Engineer: The target is a SpoU-type tRNA/rRNA methyltransferase domain-containing protein from Bacillota.

Target sequence: MNLESFEKYNSQLPYSYAFGAFVTIELLKNRPQDVLCVFIDKKFQNQEVLNSILSFCKNEKIPVKWDQKTINKIRAKENCLIIGVFLKKIYPVDGKRQVLLKNIQDEGTLGTIIRSIRGFEFNQLVLIDPKIDLFHPQVIRASMGSFFSVSISIYPSLNAYKQDFNNQPIYFCHKNGLLSLNQMEKDLTPLSLYFNENSFNENKNSIQINDQCSLENNINIVLFHFYSS

Starting minibinder: MLDAEEVKSLFEAFIEEYGDDEDLIITVLNPLFYKMIKHGPSEEAYEELREFLKNNPDLVKKLLEKFPDERIRELIKELLE

Here is the predicted structure of the unmutated complex.
Amino acid sequence: MNLESFEKYNSQLPYSYAFGAFVTIELLKNRPQDVLCVFIDKKFQNQEVLNSILSFCKNEKIPVKWDQKTINKIRAKENCLIIGVFLKKIYPVDGKRQVLLKNIQDEGTLGTIIRSIRGFEFNQLVLIDPKIDLFHPQVIRASMGSFFSVSISIYPSLNAYKQDFNNQPIYFCHKNGLLSLNQMEKDLTPLSLYFNENSFNENKNSIQINDQCSLENNINIVLFHFYSS
Amino acid sequence: MLDAEEVKSLFEAFIEEYGDDEDLIITVLNPLFYKMIKHGPSEEAYEELREFLKNNPDLVKKLLEKFPDERIRELIKELLE
Repeated sequence: MNLESFEKYNSQLPYSYAFGAFVTIELLKNRPQDVLCVFIDKKFQNQEVLNSILSFCKNEKIPVKWDQKTINKIRAKENCLIIGVFLKKIYPVDGKRQVLLKNIQDEGTLGTIIRSIRGFEFNQLVLIDPKIDLFHPQVIRASMGSFFSVSISIYPSLNAYKQDFNNQPIYFCHKNGLLSLNQMEKDLTPLSLYFNENSFNENKNSIQINDQCSLENNINIVLFHFYSS
Repeated sequence: MLDAEEVKSLFEAFIEEYGDDEDLIITVLNPLFYKMIKHGPSEEAYEELREFLKNNPDLVKKLLEKFPDERIRELIKELLE
């Protein structure tokens, strides 16, 4: 794809933006083949970081662009001085331990959950009937670039997921779950952990979580249990 | 061991790029603290984290108020002595 001009982000674009040096470095490290270019504002002062980005881009033959007009048009905040531009591409799940999410309401929440999934080394995320834009720059930002290290699949329904993963046990995490997390083997595999931001009930294969905790906090507690193995 | 360079890089990003998103910072730190409980930090990572928390007392207050897991609260208090 040969793009000569870049637009302010919208969900119809074939590309998205990593806004900031930190997330751009994560993009470059993990998915250099998807990078269209890197924009650098001349005001960027950190020479160590700058030299690292320039060296990486040179080695990967990624264009570096300094066009201030384009940078001003596309950045979300004036203090964003590095922008990684990347093609939207799905890296589907294939691992034995997966996190399934339904009814996530905003990009910030999705991004922080992606960060946790990477942090506890599950690295496999399935979105069931998502209503938000997975590639929104705020998902990238809120994940602190973990987005680029996590395999993510999208399914229209849980039944569609089960068609591809019929040998994968699914445990449903909700306040009325029948199993205590402390009773579950830490080295259990294969394993899919289902979380829903909306209230739901499932009678079989259900793990009790604390309804006084946020979804993100419950995800961390559950993933830590299985990470400790 | 938790890698000191990873901890330093994360905190530099907080200072430089995420300073106005404290709720995001709190959420993003959760896996880091859990990893420290399991693996323990290296001496260098321990000092990086200690310095960061000491230099950000408002963040520490929010962490202690909002965090439901007592193991993490105890870790934070130990770091700050």

Analyst: Every structure and change in binding here is predicted, not measured.

Engineer: How would you describe the impact of the binder replacements E17I and L24I?

Analyst: Strongly negative, most likely. Binder Glu17 hydrogen-bonds to the backbone of target Ala21 and Phe22, while Leu24 rests against target Ala142. The variant has no reliable pose. Isoleucine's side chain cannot make those bonds, a plausible cause.

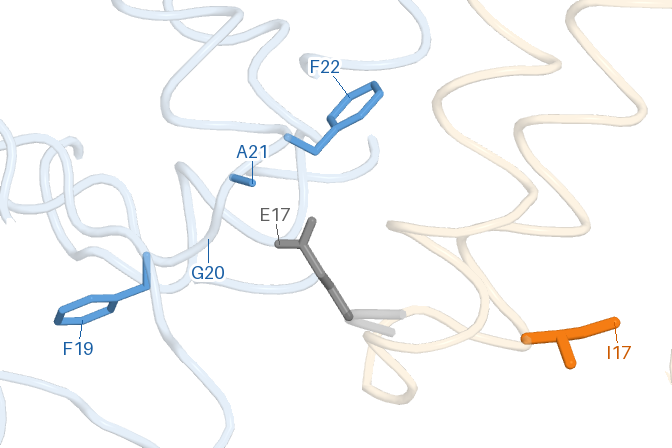
E17I, overlaid on the earlier pose near Gly20, Ala21 and Phe22, with the old side chain gray, the new orange and target residues blue. Dashes in these pictures mark polar contacts in a single prediction; some don't hold up in repeat predictions, and the text doesn't count them.

Engineer: Is the interaction likely to be reinforced by E17Q with L24G?

Analyst: No, likely badly undermined, again without a dependable pose. Glutamine keeps Glu17's shape but lacks its charge, which may matter for holding the target's backbone. Glycine also removes the side chain facing target Ala142, so either could be responsible.

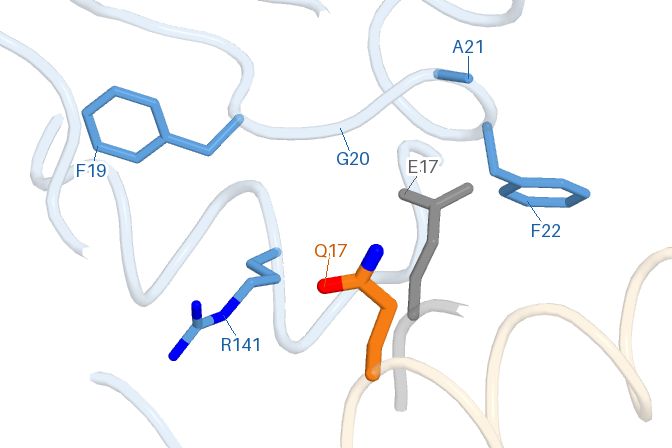
E17Q beside target Ala21, Phe22 and Arg141.

Engineer: What's the binding verdict on N30G?

Analyst: Favorable: stronger predicted binding, so this becomes the reference. In the binder's second helix, Asn30 hydrogen-bonds to target Asn217 and lies against Asn220, whereas glycine only grazes Asn220. Binder Pro31 now reaches Asn220, and His39 reaches target Ser229. Better neighboring contacts may outweigh the lost bond.

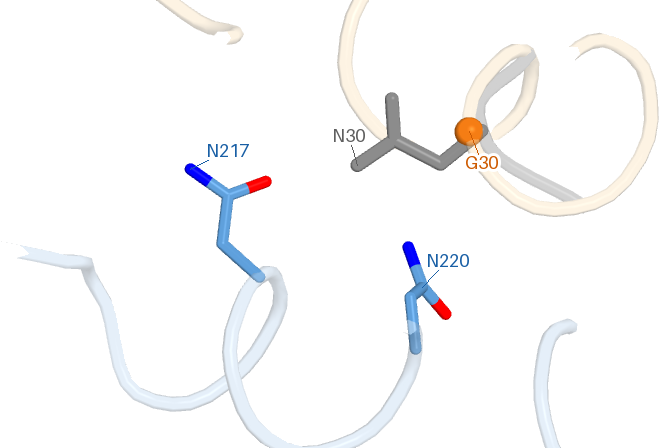
N30G beside target Asn217 and Asn220.

Engineer: How do F14M and E17R affect recognition of the target?

Analyst: Recognition is predicted to suffer greatly, and no convincing pose emerges. Methionine replaces the binder ring resting on target Met144. Arginine reverses the charge at position 17, plausibly a poor match for the target's backbone amides and nearby Arg141.

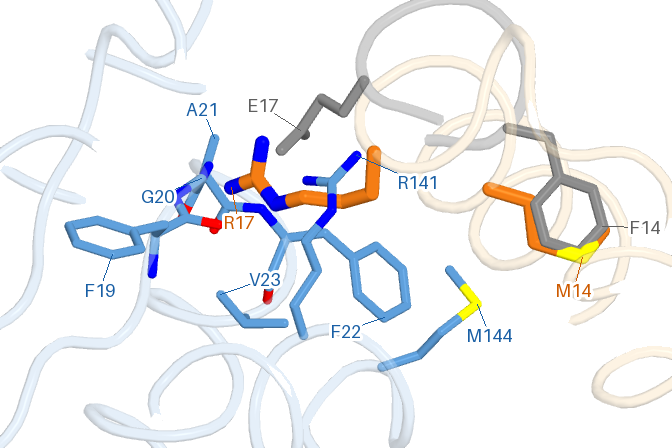
E17R and F14M, overlaid on the earlier pose near target Phe22, Arg141 and Met144.

Engineer: If the reference acquires E17I and G30L, which way would binding move?

Analyst: Sharply downward, most likely, with no trustworthy pose. Leucine adds bulk near target Asn220, and isoleucine removes Glu17's side-chain bonds. Every variant lacking Glu17 so far loses its pose, which implicates that residue, though it never changes alone.

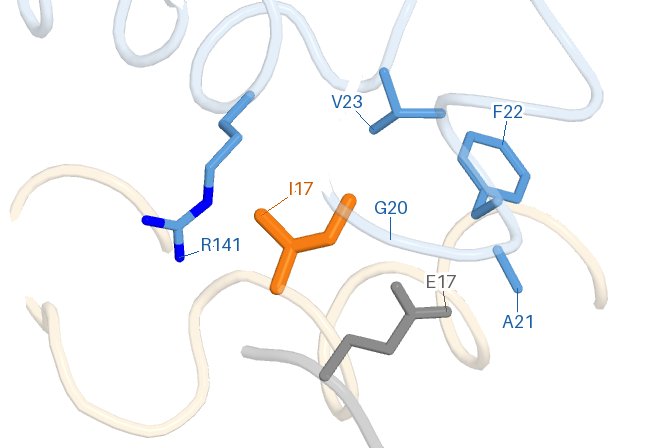
E17I beside target Ala21, Phe22 and Arg141.

Engineer: What impact do L10A, D20E and P31L have?

Analyst: A very negative one, most likely. Binder position 10 loses target Met144, and position 20 loses its salt bridge to target Lys77. Leu31 keeps target Ser116 and Phe120 but trades Asn220 for Arg115. The binder shifts, pulling its Thr27 off target Thr112 and Glu216. No single replacement can be blamed.

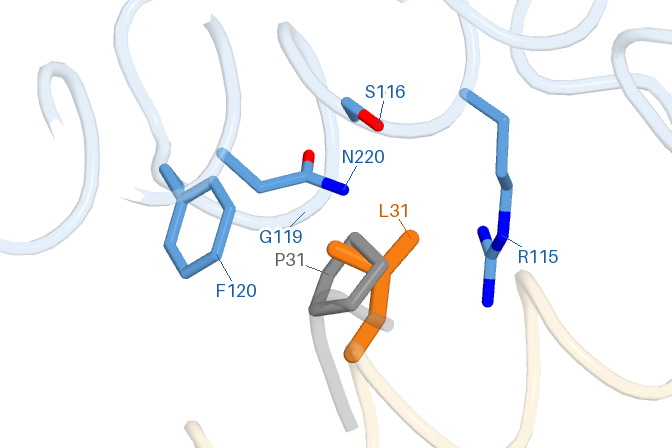
P31L among target Arg115, Ser116, Phe120 and Asn220.

Engineer: Are S9R and T27S likely to reinforce the interaction?

Analyst: Yes, likely reinforced, and both enter the reference. In the binder's first helix, Ser9 hardly reaches target Phe22. Arginine lies along Phe22 and Ile25, bonds to Phe22's backbone and forms a salt bridge with target Glu26, despite positive Lys29 nearby. Binder Ser27 keeps target Thr112 and adds a hydrogen bond to Glu216. Either could supply the gain.

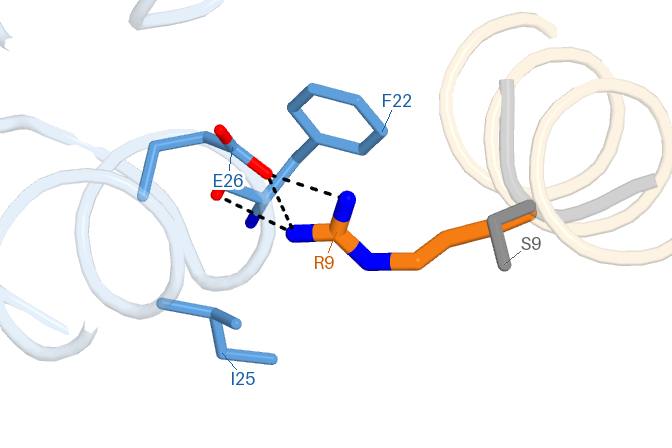
S9R beside target Phe22, Ile25 and Glu26.

Engineer: And the verdict on G30V?

Analyst: Indifferent: no real change is predicted, so glycine stays. Valine packs against target Asn220, but binder Pro31 loses that contact, apparently an even trade. Since valine fits, the earlier gain probably isn't just about making room.

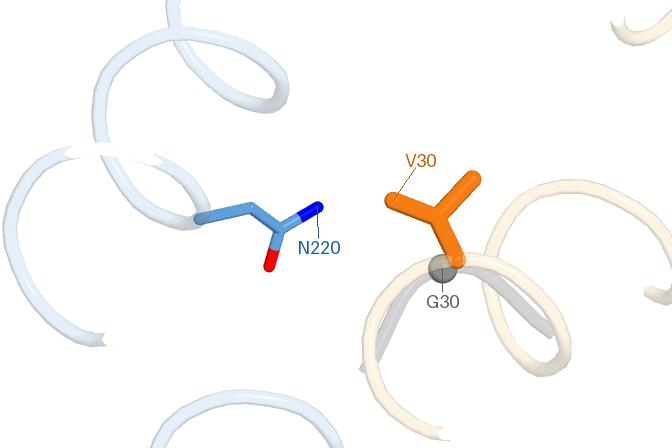
G30V beside target Asn220.

Engineer: Can you help me understand how L24I, P31V and H39K affect recognition?

Analyst: Recognition is expected to improve, and all three join the reference. Binder Ile24 adds target Met144 to its Ala142 contact. Val31 keeps target Ser116 and Phe120, exchanging Asn220 for Gly119. Lys39 gives up histidine's contacts, including a hydrogen bond to target Tyr227, and binder Asp20 loses its salt bridge. Better nonpolar packing may compensate. This also points to E17I as the first round's problem.

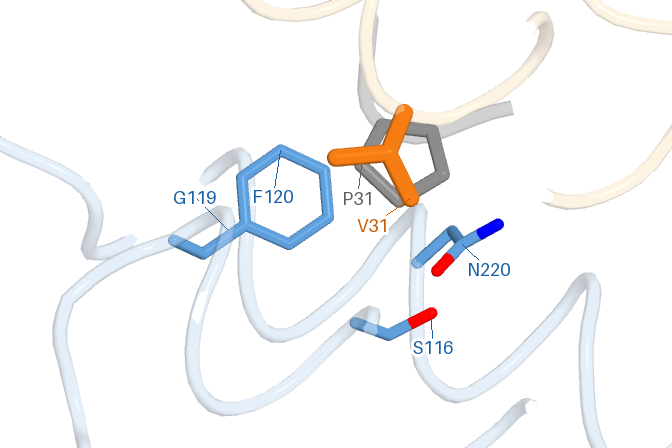
P31V among target Ser116, Gly119, Phe120 and Asn220.

Engineer: Suppose the binder takes R9E, V28G and K77E. Where does binding go?

Analyst: Probably nowhere, and the reference stands. Binder Glu9 keeps only its packing on target Phe22 and sits near like-charged Glu26. Gly28 loses target Met144 and scarcely meets Arg115. Binder position 77 makes no lasting contact either way. Binder Lys39 gains a bond to target Tyr227, but the contacts don't really explain why the losses cost so little.

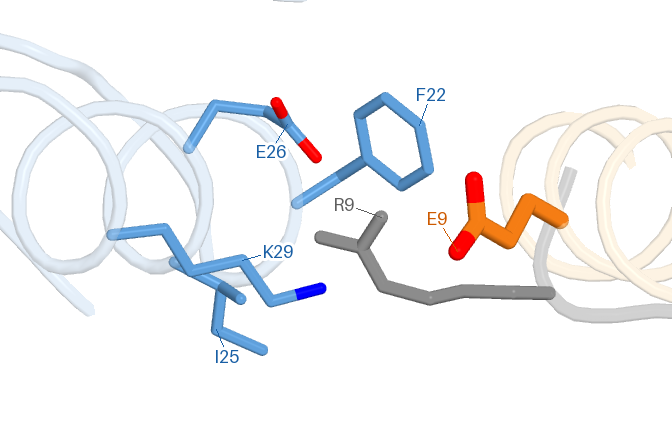
R9E beside target Phe22, Ile25, Glu26 and Lys29.

Engineer: How would you describe the impact of Y18W and V31N?

Analyst: Heavily negative, most likely. Binder Tyr18 hydrogen-bonds to target Arg141's backbone. Tryptophan loses that bond, though it spreads onto target Phe22 and Val23. Polar Asn31 keeps only target Phe120, and the binder moves. Both the missing hydroxyl and the lost nonpolar packing are plausible causes.

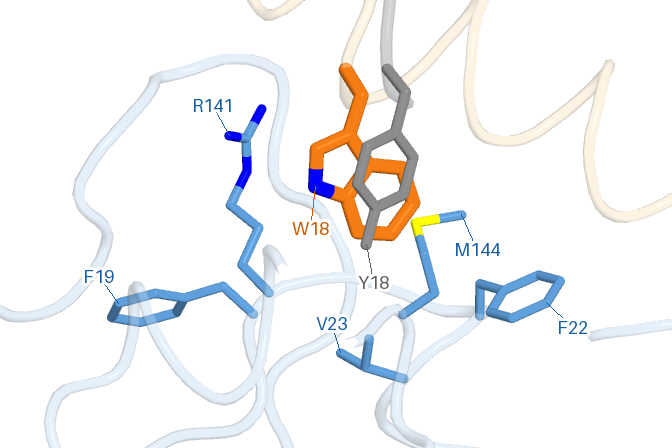
Y18W beside target Phe22, Val23, Arg141 and Met144.

Engineer: Is the interaction likely to be reinforced by I15V and V31I?

Analyst: No, likely left as is, so neither is kept. Binder position 15 has no stable target contact before or after. Ile31 retains target Ser116 and Phe120, exchanging Gly119 for Arg115, so this patch seems to accept either branched, nonpolar residue.

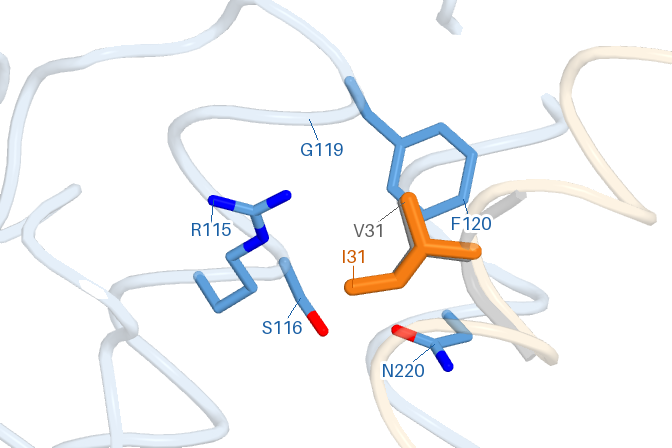
V31I among target Arg115, Ser116, Gly119 and Phe120.

Engineer: What's the verdict on K38E with P68D?

Analyst: Indifferent: predicted binding holds level, and the reference stays. Binder Glu38 loses lysine's bond to target Tyr227's backbone but still lies against Phe224 and Tyr227, suggesting that packing matters more than charge here. In a binder loop, Asp68 drops proline's faint contacts with target Cys213 and Asn217.

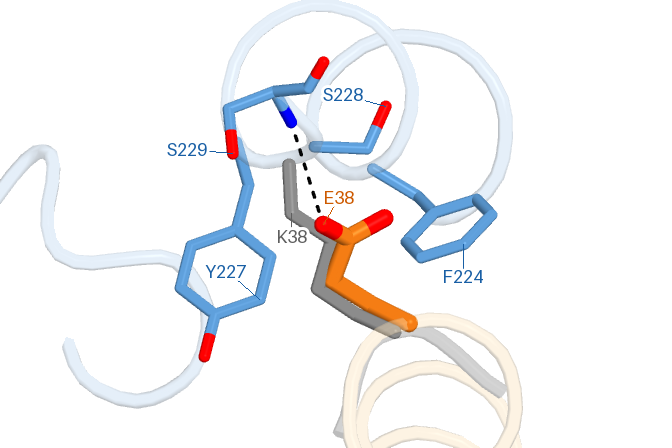
K38E beside target Phe224, Tyr227, Ser228 and Ser229.

Engineer: What do V28A and P68V do to recognition?

Analyst: It improves in the prediction, and both enter the reference. Binder Ala28 keeps target Arg115 but loses Met144, while Val68 just brushes target Cys213. Binder Lys38 loses its hydrogen bond, and Lys66 its salt bridge to target Glu216. The contacts don't explain this gain, though alanine generally suits helices better than valine does.

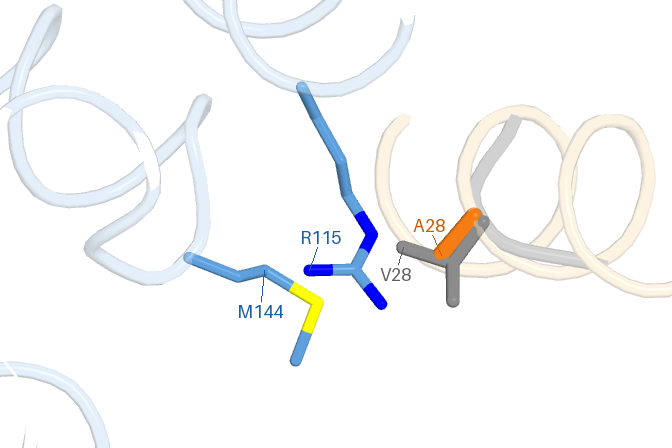
V28A beside target Arg115 and Met144.

Engineer: If the reference acquires A13Q and F14I, which direction would binding move?

Analyst: It probably stays flat, so neither is adopted. Binder Gln13 keeps alanine's contact with target Phe22 and bonds to Met144's backbone, while Ile14 largely lets go of Met144. Binder Glu12 and Glu16 reach Phe22, and Glu16 bonds to target Asn46, but Arg9 loses its hydrogen bond, salt bridge and Ile25 contact. Gains and losses may cancel.

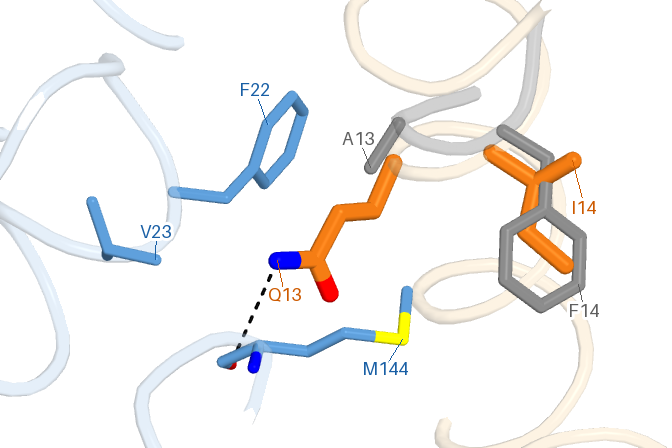
A13Q and F14I beside target Phe22, Val23 and Met144.

Engineer: What is the impact of E12M, A13Q and F33L?

Analyst: Negative, most likely, so the reference is unchanged. Binder Met12 loses a slight contact with target Asn46, and position 33 makes no lasting contact either way. Gln13 meets target Phe22 without bonding to Met144. Binder Arg9 suffers the same losses, perhaps with too little compensation, although Lys66 regains its salt bridge.

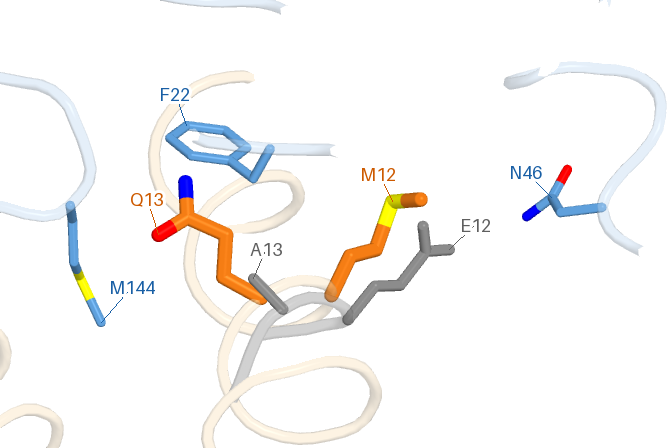
A13Q and E12M beside target Phe22, Asn46 and Met144.

Engineer: Is A13Q alone likely to reinforce the interaction?

Analyst: No, likely undermined, and alanine stays. Glutamine still touches target Phe22, but binder Arg9 comes away from Phe22 and Ile25, even as Lys66 recovers target Glu216. Arg9 loses contacts in every Gln13 variant, so the longer side chain may displace it, a cost apparently offset only in the version with F14I.

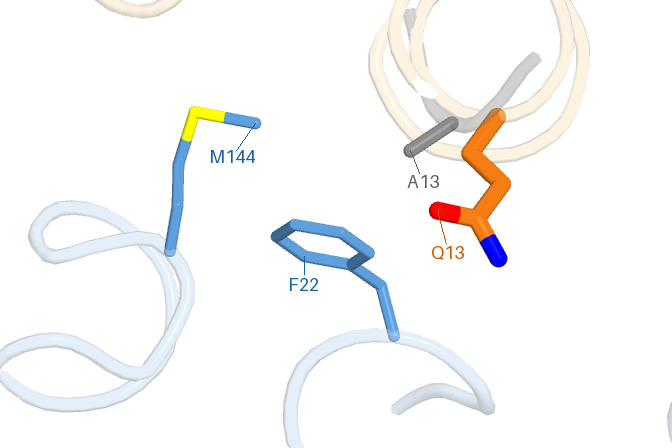
A13Q beside target Phe22 and Met144.

Engineer: Which design comes out best overall?

Analyst: The one carrying S9R, L24I, T27S, V28A, N30G, P31V, H39K and P68V. It has a confidently modelled interface and far better predicted binding than the start.

Its sequence: MLDAEEVKRLFEAFIEEYGDDEDIIISALGVLFYKMIKKGPSEEAYEELREFLKNNPDLVKKLLEKFVDERIRELIKELLE

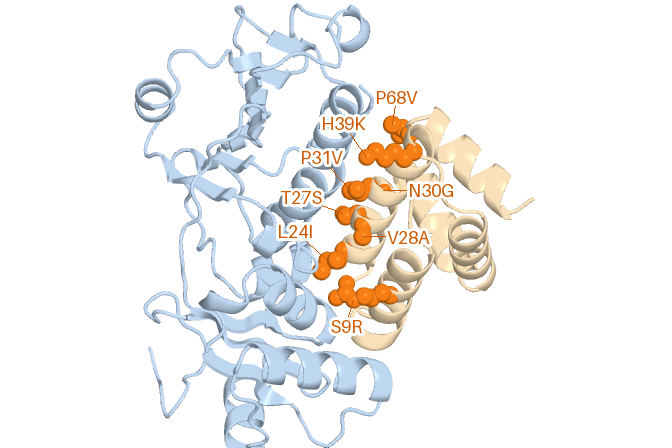
The final complex, with the target pale blue, the binder pale orange and side chains that differ from the start as orange spheres.

Engineer: What does this target want from a binder?

Analyst: The predictions favor keeping binder Glu17 against the backbone of target Ala21 and Phe22, and Tyr18 bonded to target Arg141's backbone. Nonpolar binder Leu10, Phe14 and Ile24 gather around target Met144. A small Ala13 seems to leave room for Arg9 to reach target Phe22 and Glu26, though Arg9 appears dispensable in some combinations.

Along the binder's second helix, they favor Ser27 by target Glu216, Ala28 by Arg115, glycine or valine at 30, and valine or isoleucine at 31 against target Ser116 and Phe120. Binder Tyr34, Ile37 and Lys38 cover target Phe224, with either charge apparently tolerated at 38.

They disfavor Asn30, Gln13 on its own, and combinations that replace Glu17, pair Trp18 with Asn31, or join Ala10, Glu20 and Leu31. Most replacements come in groups, so their individual contributions remain inferences.